User: The target is the gamma-butyrobetaine hydroxylase-like N-terminal domain-containing protein from Pseudomonadota.

Target sequence: MCPDKPYEPWPDNIIYEASDRLLVIKFNSGEEFNLPAEYLRVESPSAEVMGHNGKKNIVYGRKFVGITNIEEVGNYAVRLIFDDLHDTGIYTWERLYELGQGYSENWKRYISELDKKGLSREP

Starting nanobody, numbered sequentially along the chain: DVQLVESGGGLVQAGGSLRLSCAASGFIFRIFVMYWGRQAPGKGREWVSFIRGDSSRTAYASSVKGRFTISRDNAKNTLYLQMNNLKPEDTALYYCAKGFTTVPENADSWGQGTQVTVSS

In silico complex, binder last:
Amino acid sequence: MCPDKPYEPWPDNIIYEASDRLLVIKFNSGEEFNLPAEYLRVESPSAEVMGHNGKKNIVYGRKFVGITNIEEVGNYAVRLIFDDLHDTGIYTWERLYELGQGYSENWKRYISELDKKGLSREP
Amino acid sequence: DVQLVESGGGLVQAGGSLRLSCAASGFIFRIFVMYWGRQAPGKGREWVSFIRGDSSRTAYASSVKGRFTISRDNAKNTLYLQMNNLKPEDTALYYCAKGFTTVPENADSWGQGTQVTVSS
């Protein structure tokens, strides 16, 4: 048994605040992240977002997307189902934790990429 | 497979009390929002109460506020509803449900229900 295991994030609570379109996750570290549904949608790990040859497809026009359902996948992840009918993204606890920690930087990168491609968050 | 099994219903006189239980299995109970809802004869489902996975937040329909208390025991995978000062209008089939939002209409799994009948 390794006595100095890396932190393994596990959620203590998951709730979707529909009025604000925020997925709220509290982890066993005590950290709580408020993750916009749009952010989760555009960072989806699905094959649709990753593309056929591994090149990431930029998702846009999702400013008002919401989450309509959350389904467990085993004991290690959830599938997020969005109201634009995207339902193929599986988010592990570790991935959600990374998304929470990296929100500021990932969001800035996303907005910059939209600007470069002349795309908009607007539907 | 998600299973939610309600118990503790029955016939009670107005002003009385009942405690409902919901035994949960087939999912990671502690992380989900749990709900109580009810359906009176000839009516649609009405939400009653919800509680976050860590019990840090609870809420109640205005019709039951101050009389009903939701709680959960995550070690036992069990949800509870303490119902005090029961009224005839509380007569309904009571369901527990699991979900991920404070909007109970978006609950994703429901139990079969336990009947509560309040006589005047």

The structures and binding outcomes here all come from computation rather than measurement.

What does the binder edit R57I do?

Expert: R57, in CDR2, forms a salt bridge with the target's E17. With isoleucine there, the candidate is about as likely to bind as the starting design, by the model. I57 makes no consistent contact with the target, which suggests that the salt bridge contributes little. The starting design remains the current lead.

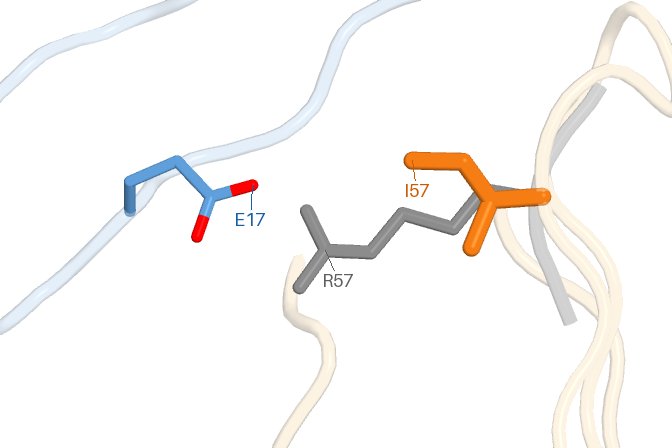
R57I is shown beside the target's E17, with the old side chain gray, the new one orange and target residues blue. Throughout, dashed lines are the polar contacts of just the one model drawn; the description keeps to bonds found in a majority of the models.

User: What about I31F, in CDR1?

Expert: I31 rests against the target's P11 and W93, and its backbone hydrogen-bonds to the backbone of the target's I14. The model finds this candidate less likely to bind than the current lead. It cannot place the nanobody reliably, so there are no new contacts to read. The ring may be too bulky for the space isoleucine fills, and the edit is dropped.

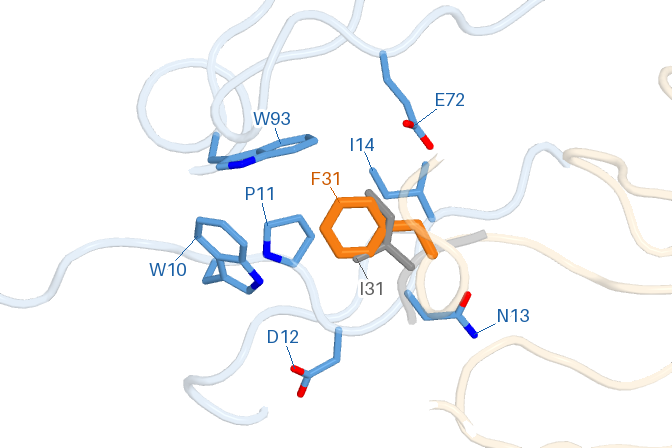
I31F is shown among target residues including P11, I14 and W93.

User: How does G53Y fare?

Expert: G53, in CDR2, hydrogen-bonds through its backbone to the target's N13. Tyrosine makes binding less likely, by the model, and no dependable bound arrangement emerges. Glycine allows close approaches and backbone angles that other residues struggle with, so tyrosine plausibly crowds the target or distorts the loop. G53 stays.

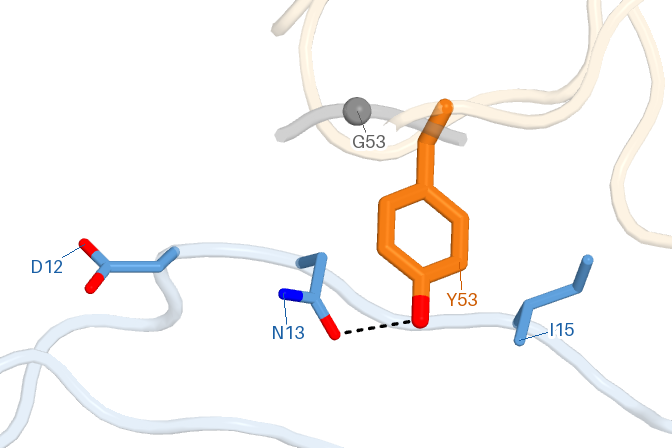
G53Y is shown with the target's D12, N13 and I15.

User: And R52T, next door?

Expert: R52, also in CDR2, lies against the target's N13 and I15 and forms a salt bridge with its E32. By the model, this candidate is more likely to bind. T52 keeps only the contact with I15, so the contacts alone do not explain the gain. A short, branched side chain may sit against this target strand more easily than a long, flexible arginine. R52T is carried forward in the current lead.

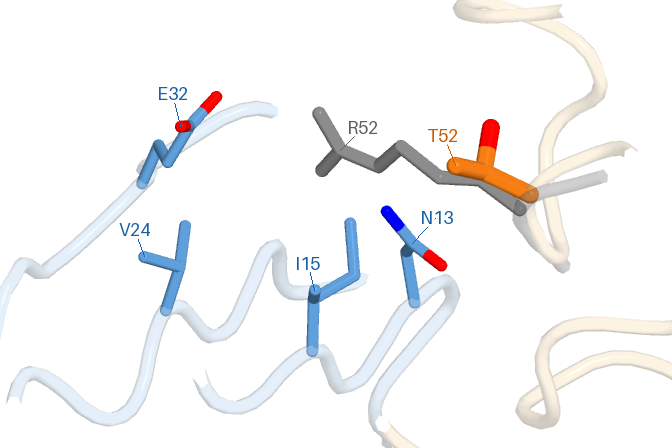
R52T is shown with the target's N13, I15, V24 and E32.

User: What happens with R57K on that background?

Expert: The binder's R57 still pairs with the target's E17. Lysine leaves the predicted likelihood of binding about the same. It keeps the positive charge but finds no lasting contact, again suggesting that the pairing is dispensable. The current lead keeps arginine.

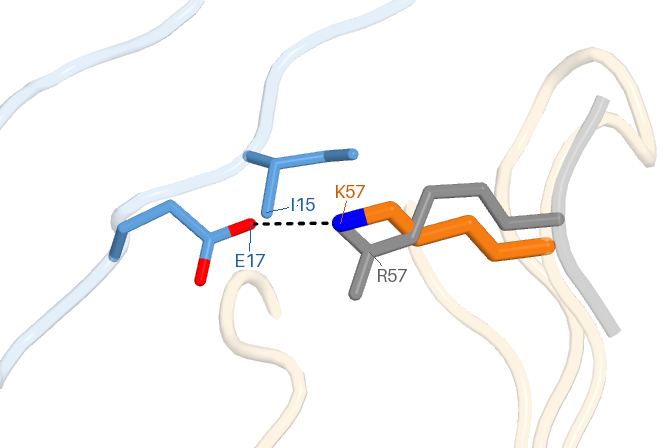
R57K is shown near the target's I15 and E17.

User: What about R57Q?

Expert: This replaces the same arginine, bridged to the target's E17, with a neutral polar residue. The candidate is about as likely to bind as the current lead, by the model. Q57 only grazes the target's I15. Salt bridges open to water often add little net stability, which may be the case here. The edit is not kept.

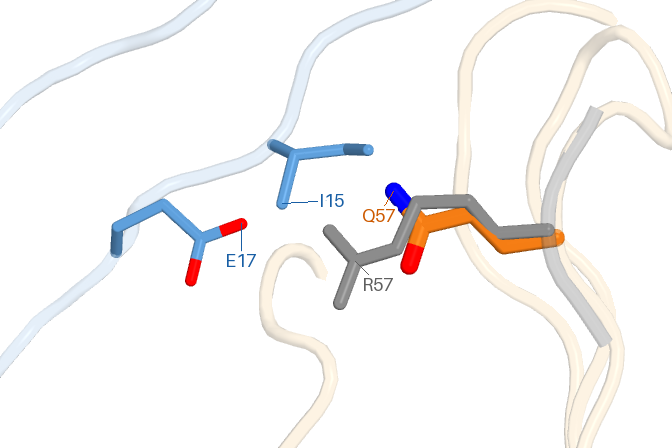
R57Q is shown near the target's I15 and E17.

User: How does I31F do with T52 in place?

Expert: In the current lead, I31 touches the target's P11, I14 and W93 and shares a backbone hydrogen bond with I14. The model makes this candidate far less likely to bind and gives it no trustworthy position on the target. Both side chains are hydrophobic, so size or shape is the probable difficulty. I31 stays.

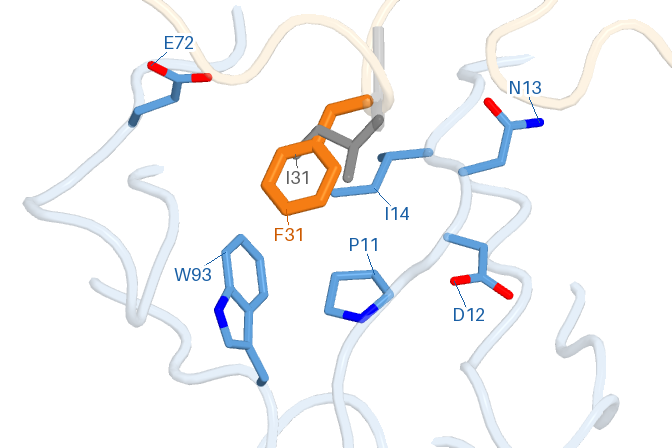
I31F is shown with target residues including P11, I14, E72 and W93.

User: What does T101L do in CDR3?

Expert: T101 only brushes the target's I15 and Y16. With leucine, the modelled chance of binding is essentially unchanged. L101 does settle against the target's Y16, but that contact is perhaps too peripheral to matter. The current lead keeps T101.

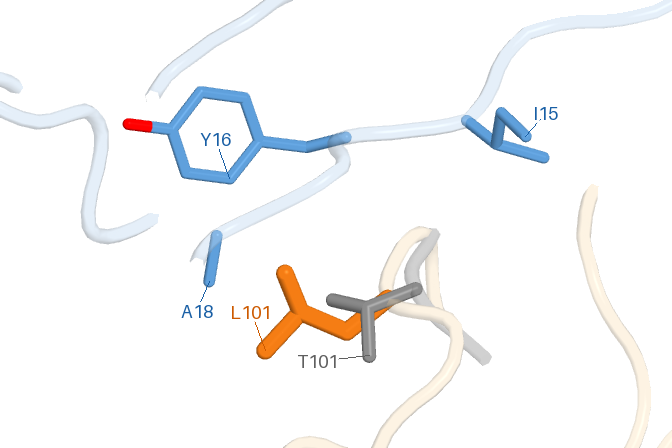
T101L is shown with the target's I15, Y16 and A18.

User: And F32Y?

Expert: The binder's F32, in CDR1, leans on the target's E72. This candidate is far more likely to bind, by the model. Y32 keeps that contact and adds a hydrogen bond to E72. The likely reason for the gain is that tyrosine preserves the ring while offering a hydroxyl to an acidic partner.

Other contacts shift too. The binder's D54 gains a hydrogen bond to the target's N13, and its F100 now lies against the target's I14 while losing its packing with Y16 and N69. These shifts may contribute. F32Y joins R52T in the current lead.

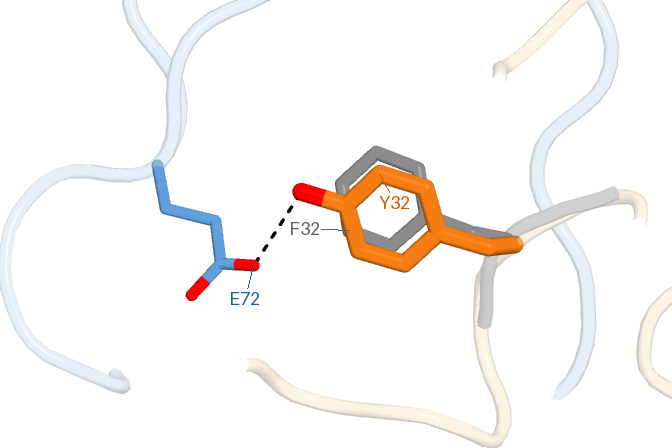
F32Y is shown beside the target's E72.

User: What happens with F100P?

Expert: F100, in CDR3, sits against the target's I14 and I70, and its backbone hydrogen-bonds to that of the target's Y16. Proline makes binding far less likely, by the model, and the complex cannot be predicted with confidence. Proline lacks both the aromatic ring and a backbone amide hydrogen, and it constrains the loop, so it could upset packing and backbone pairing together. The edit is dropped.

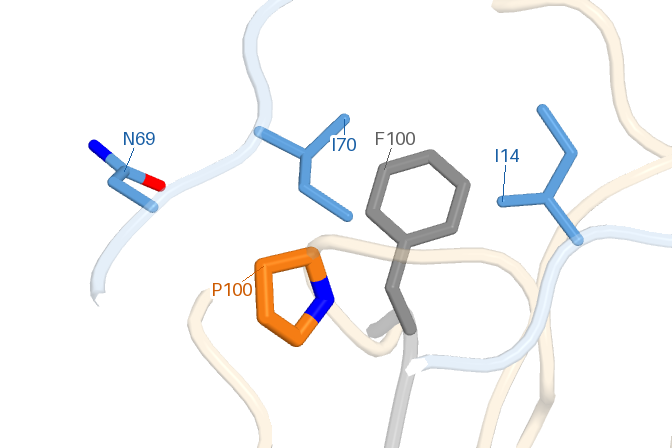
F100P is shown laid onto the earlier design's pose, with the target's I14, N69 and I70.

User: What does I31F do now that its neighbor is Y32?

Expert: Here I31 contacts the target's P11 and I14, with the same backbone bond to I14. By the model, the candidate is far less likely to bind than the current lead. F31 touches the target's P11 and W93, but the packing and backbone bond with I14 are gone, as is the hydrogen bond from the binder's D54 to the target's N13. The larger ring seems to push CDR1 off the target strand, which would fit the losses on the other backgrounds. I31 is retained.

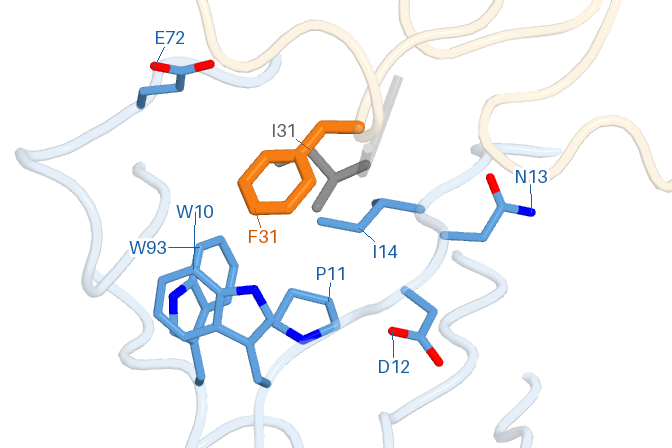
I31F is shown with the target's W10 through I14, E72 and W93.

User: And G53Y in the current lead?

Expert: G53 still makes its backbone hydrogen bond to the target's N13. The candidate comes out far less likely to bind in the model, with no reliable placement. As before, this part of CDR2 appears to need either glycine's small size or its backbone freedom, and G53 stays.

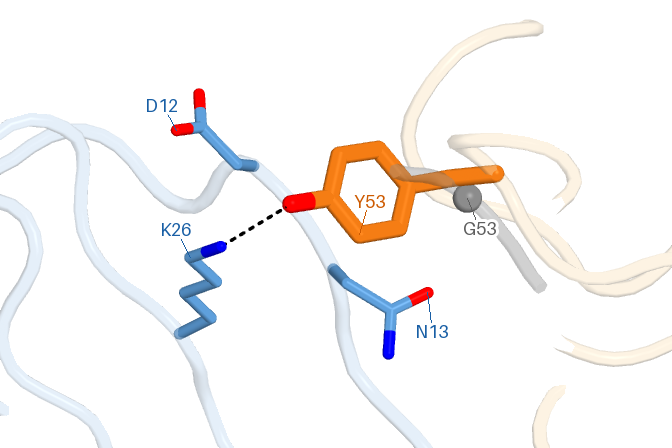
G53Y is shown with the target's D12, N13 and K26.

User: How does R57K fare alongside T52 and Y32?

Expert: R57 again bridges to the target's E17. The model sees no real change in how likely the nanobody is to bind. K57 makes only glancing contact with E17, and the binder's R30 loses its contact with the target's W10. Neither interaction seems decisive, and the current lead stands.

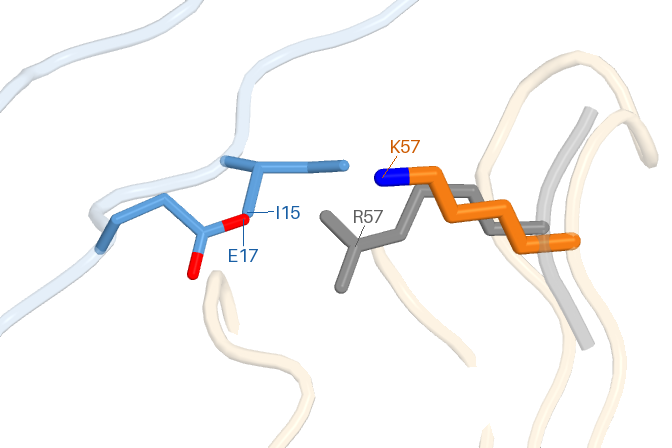
R57K is shown with the target's I15 and E17.

User: What about D54G?

Expert: D54, in CDR2, touches and hydrogen-bonds to the target's N13 and forms a salt bridge with its K26. With glycine, binding is about equally likely, by the model. G54 just skims the target's D12, while the binder's V33 gains contact with the target's I15. That may compensate, or aspartate's polar bonds may do little more than repay the cost of shedding water. The edit is not carried forward.

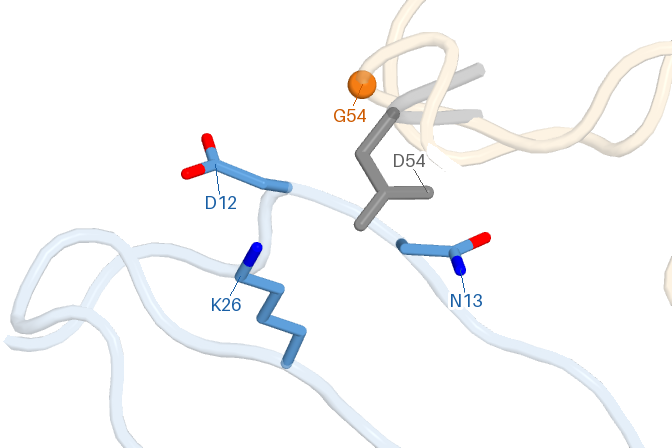
D54G is shown with the target's D12, N13 and K26.

User: And D54T?

Expert: This replaces the same aspartate, bonded to the target's N13 and K26. Once more the model rates the candidate about as likely to bind as the current lead. T54 rests against the target's D12 and N13, without the hydrogen bond or salt bridge. Together with the glycine result, this suggests that the position needs no negative charge. D54 stays.

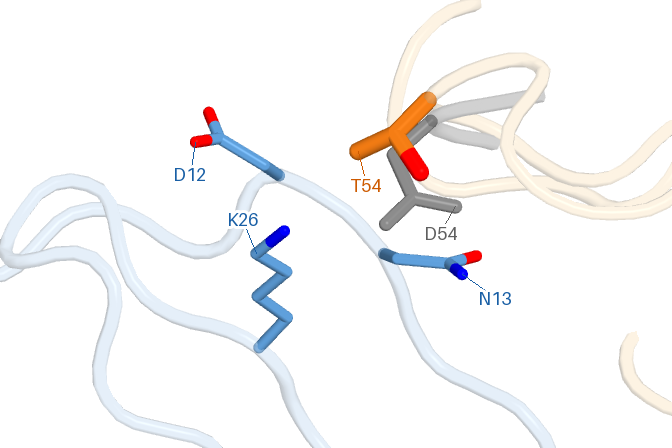
D54T is shown with the target's D12, N13 and K26.

User: What does R30W do?

Expert: R30, in CDR1, lies along the target's W10 and D12, forms a salt bridge with D12 and hydrogen-bonds to the backbone of the target's P11. The candidate is less likely to bind, by the model. W30 keeps the W10 contact and the bond to P11 but loses both interactions with D12. This charge pair probably matters more than those at binder positions 54 and 57, although tryptophan's bulk could also be responsible. The edit is dropped.

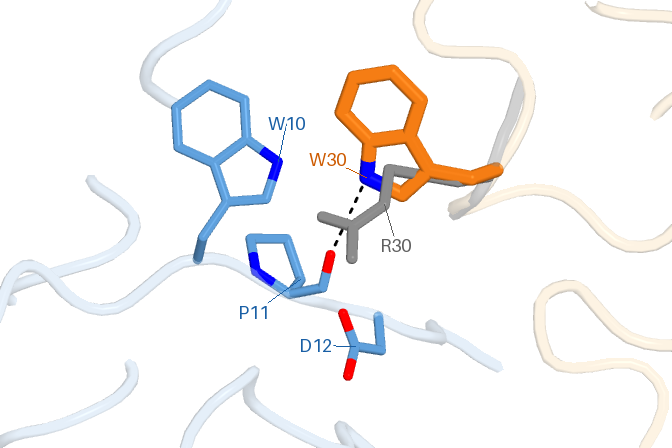
R30W is shown with the target's W10, P11 and D12.

User: How does F100L fare?

Expert: F100 contacts the target's I14 and I70 and pairs with the backbone of its Y16. With leucine, the nanobody is far less likely to bind, by the model. L100 keeps all of those contacts, so they do not explain the drop. Elsewhere, the binder's V33 gains contact with the target's I15, and its D54 loses the hydrogen bond to the target's N13, though the edits at position 54 suggest that bond is expendable. Leucine may fill the hydrophobic patch less completely than a broad ring does. F100 stays.

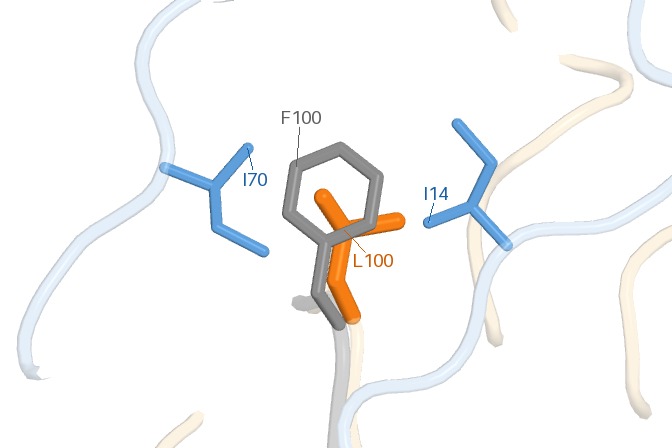
F100L is shown with the target's I14 and I70.

User: Which design comes out best overall?

Expert: It is the current lead, R52T+F32Y, which by the model is far more likely to bind than the starting nanobody. Its interface is predicted with confidence.

Its sequence is: DVQLVESGGGLVQAGGSLRLSCAASGFIFRIYVMYWGRQAPGKGREWVSFITGDSSRTAYASSVKGRFTISRDNAKNTLYLQMNNLKPEDTALYYCAKGFTTVPENADSWGQGTQVTVSS

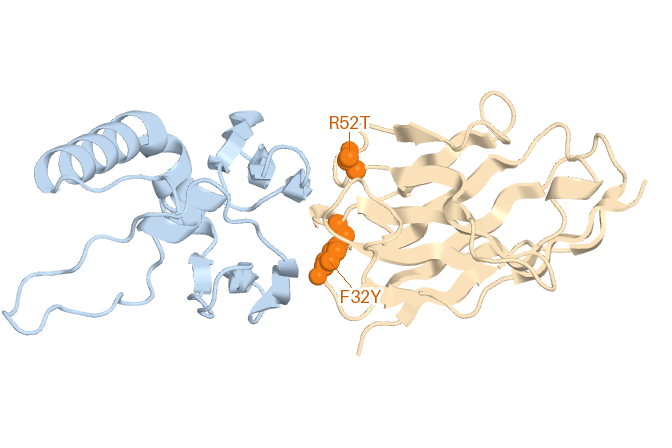
The whole complex is shown with the target pale blue, the binder pale orange and the side chains changed by R52T+F32Y as orange spheres.

User: What does this target want from a binder?

Expert: The predictions favor a binder that lies closely along the target strand from D12 to E17, with backbone hydrogen bonds from binder I31 to target I14, binder G53 to target N13 and binder F100 to target Y16.

In CDR1, they favor tyrosine at 32 to hydrogen-bond with the target's E72, which the binder's I28 also contacts. They prefer isoleucine at 31, against the target's P11 and I14, and arginine at 30, opposite its D12. In CDR2, compact threonine is preferred to arginine at 52, beside the target's I15, and glycine to tyrosine at 53. In CDR3, they favor phenylalanine's ring at 100, over the target's I14 and I70.

Binder positions 54, 57 and 101 tolerate the substitutions tried, with no predicted gain, so a visible salt bridge or an added contact is not enough to show that a position matters. The changes to avoid, by the model, are bulky aromatics at binder positions 30, 31 and 53, and leucine or proline at 100.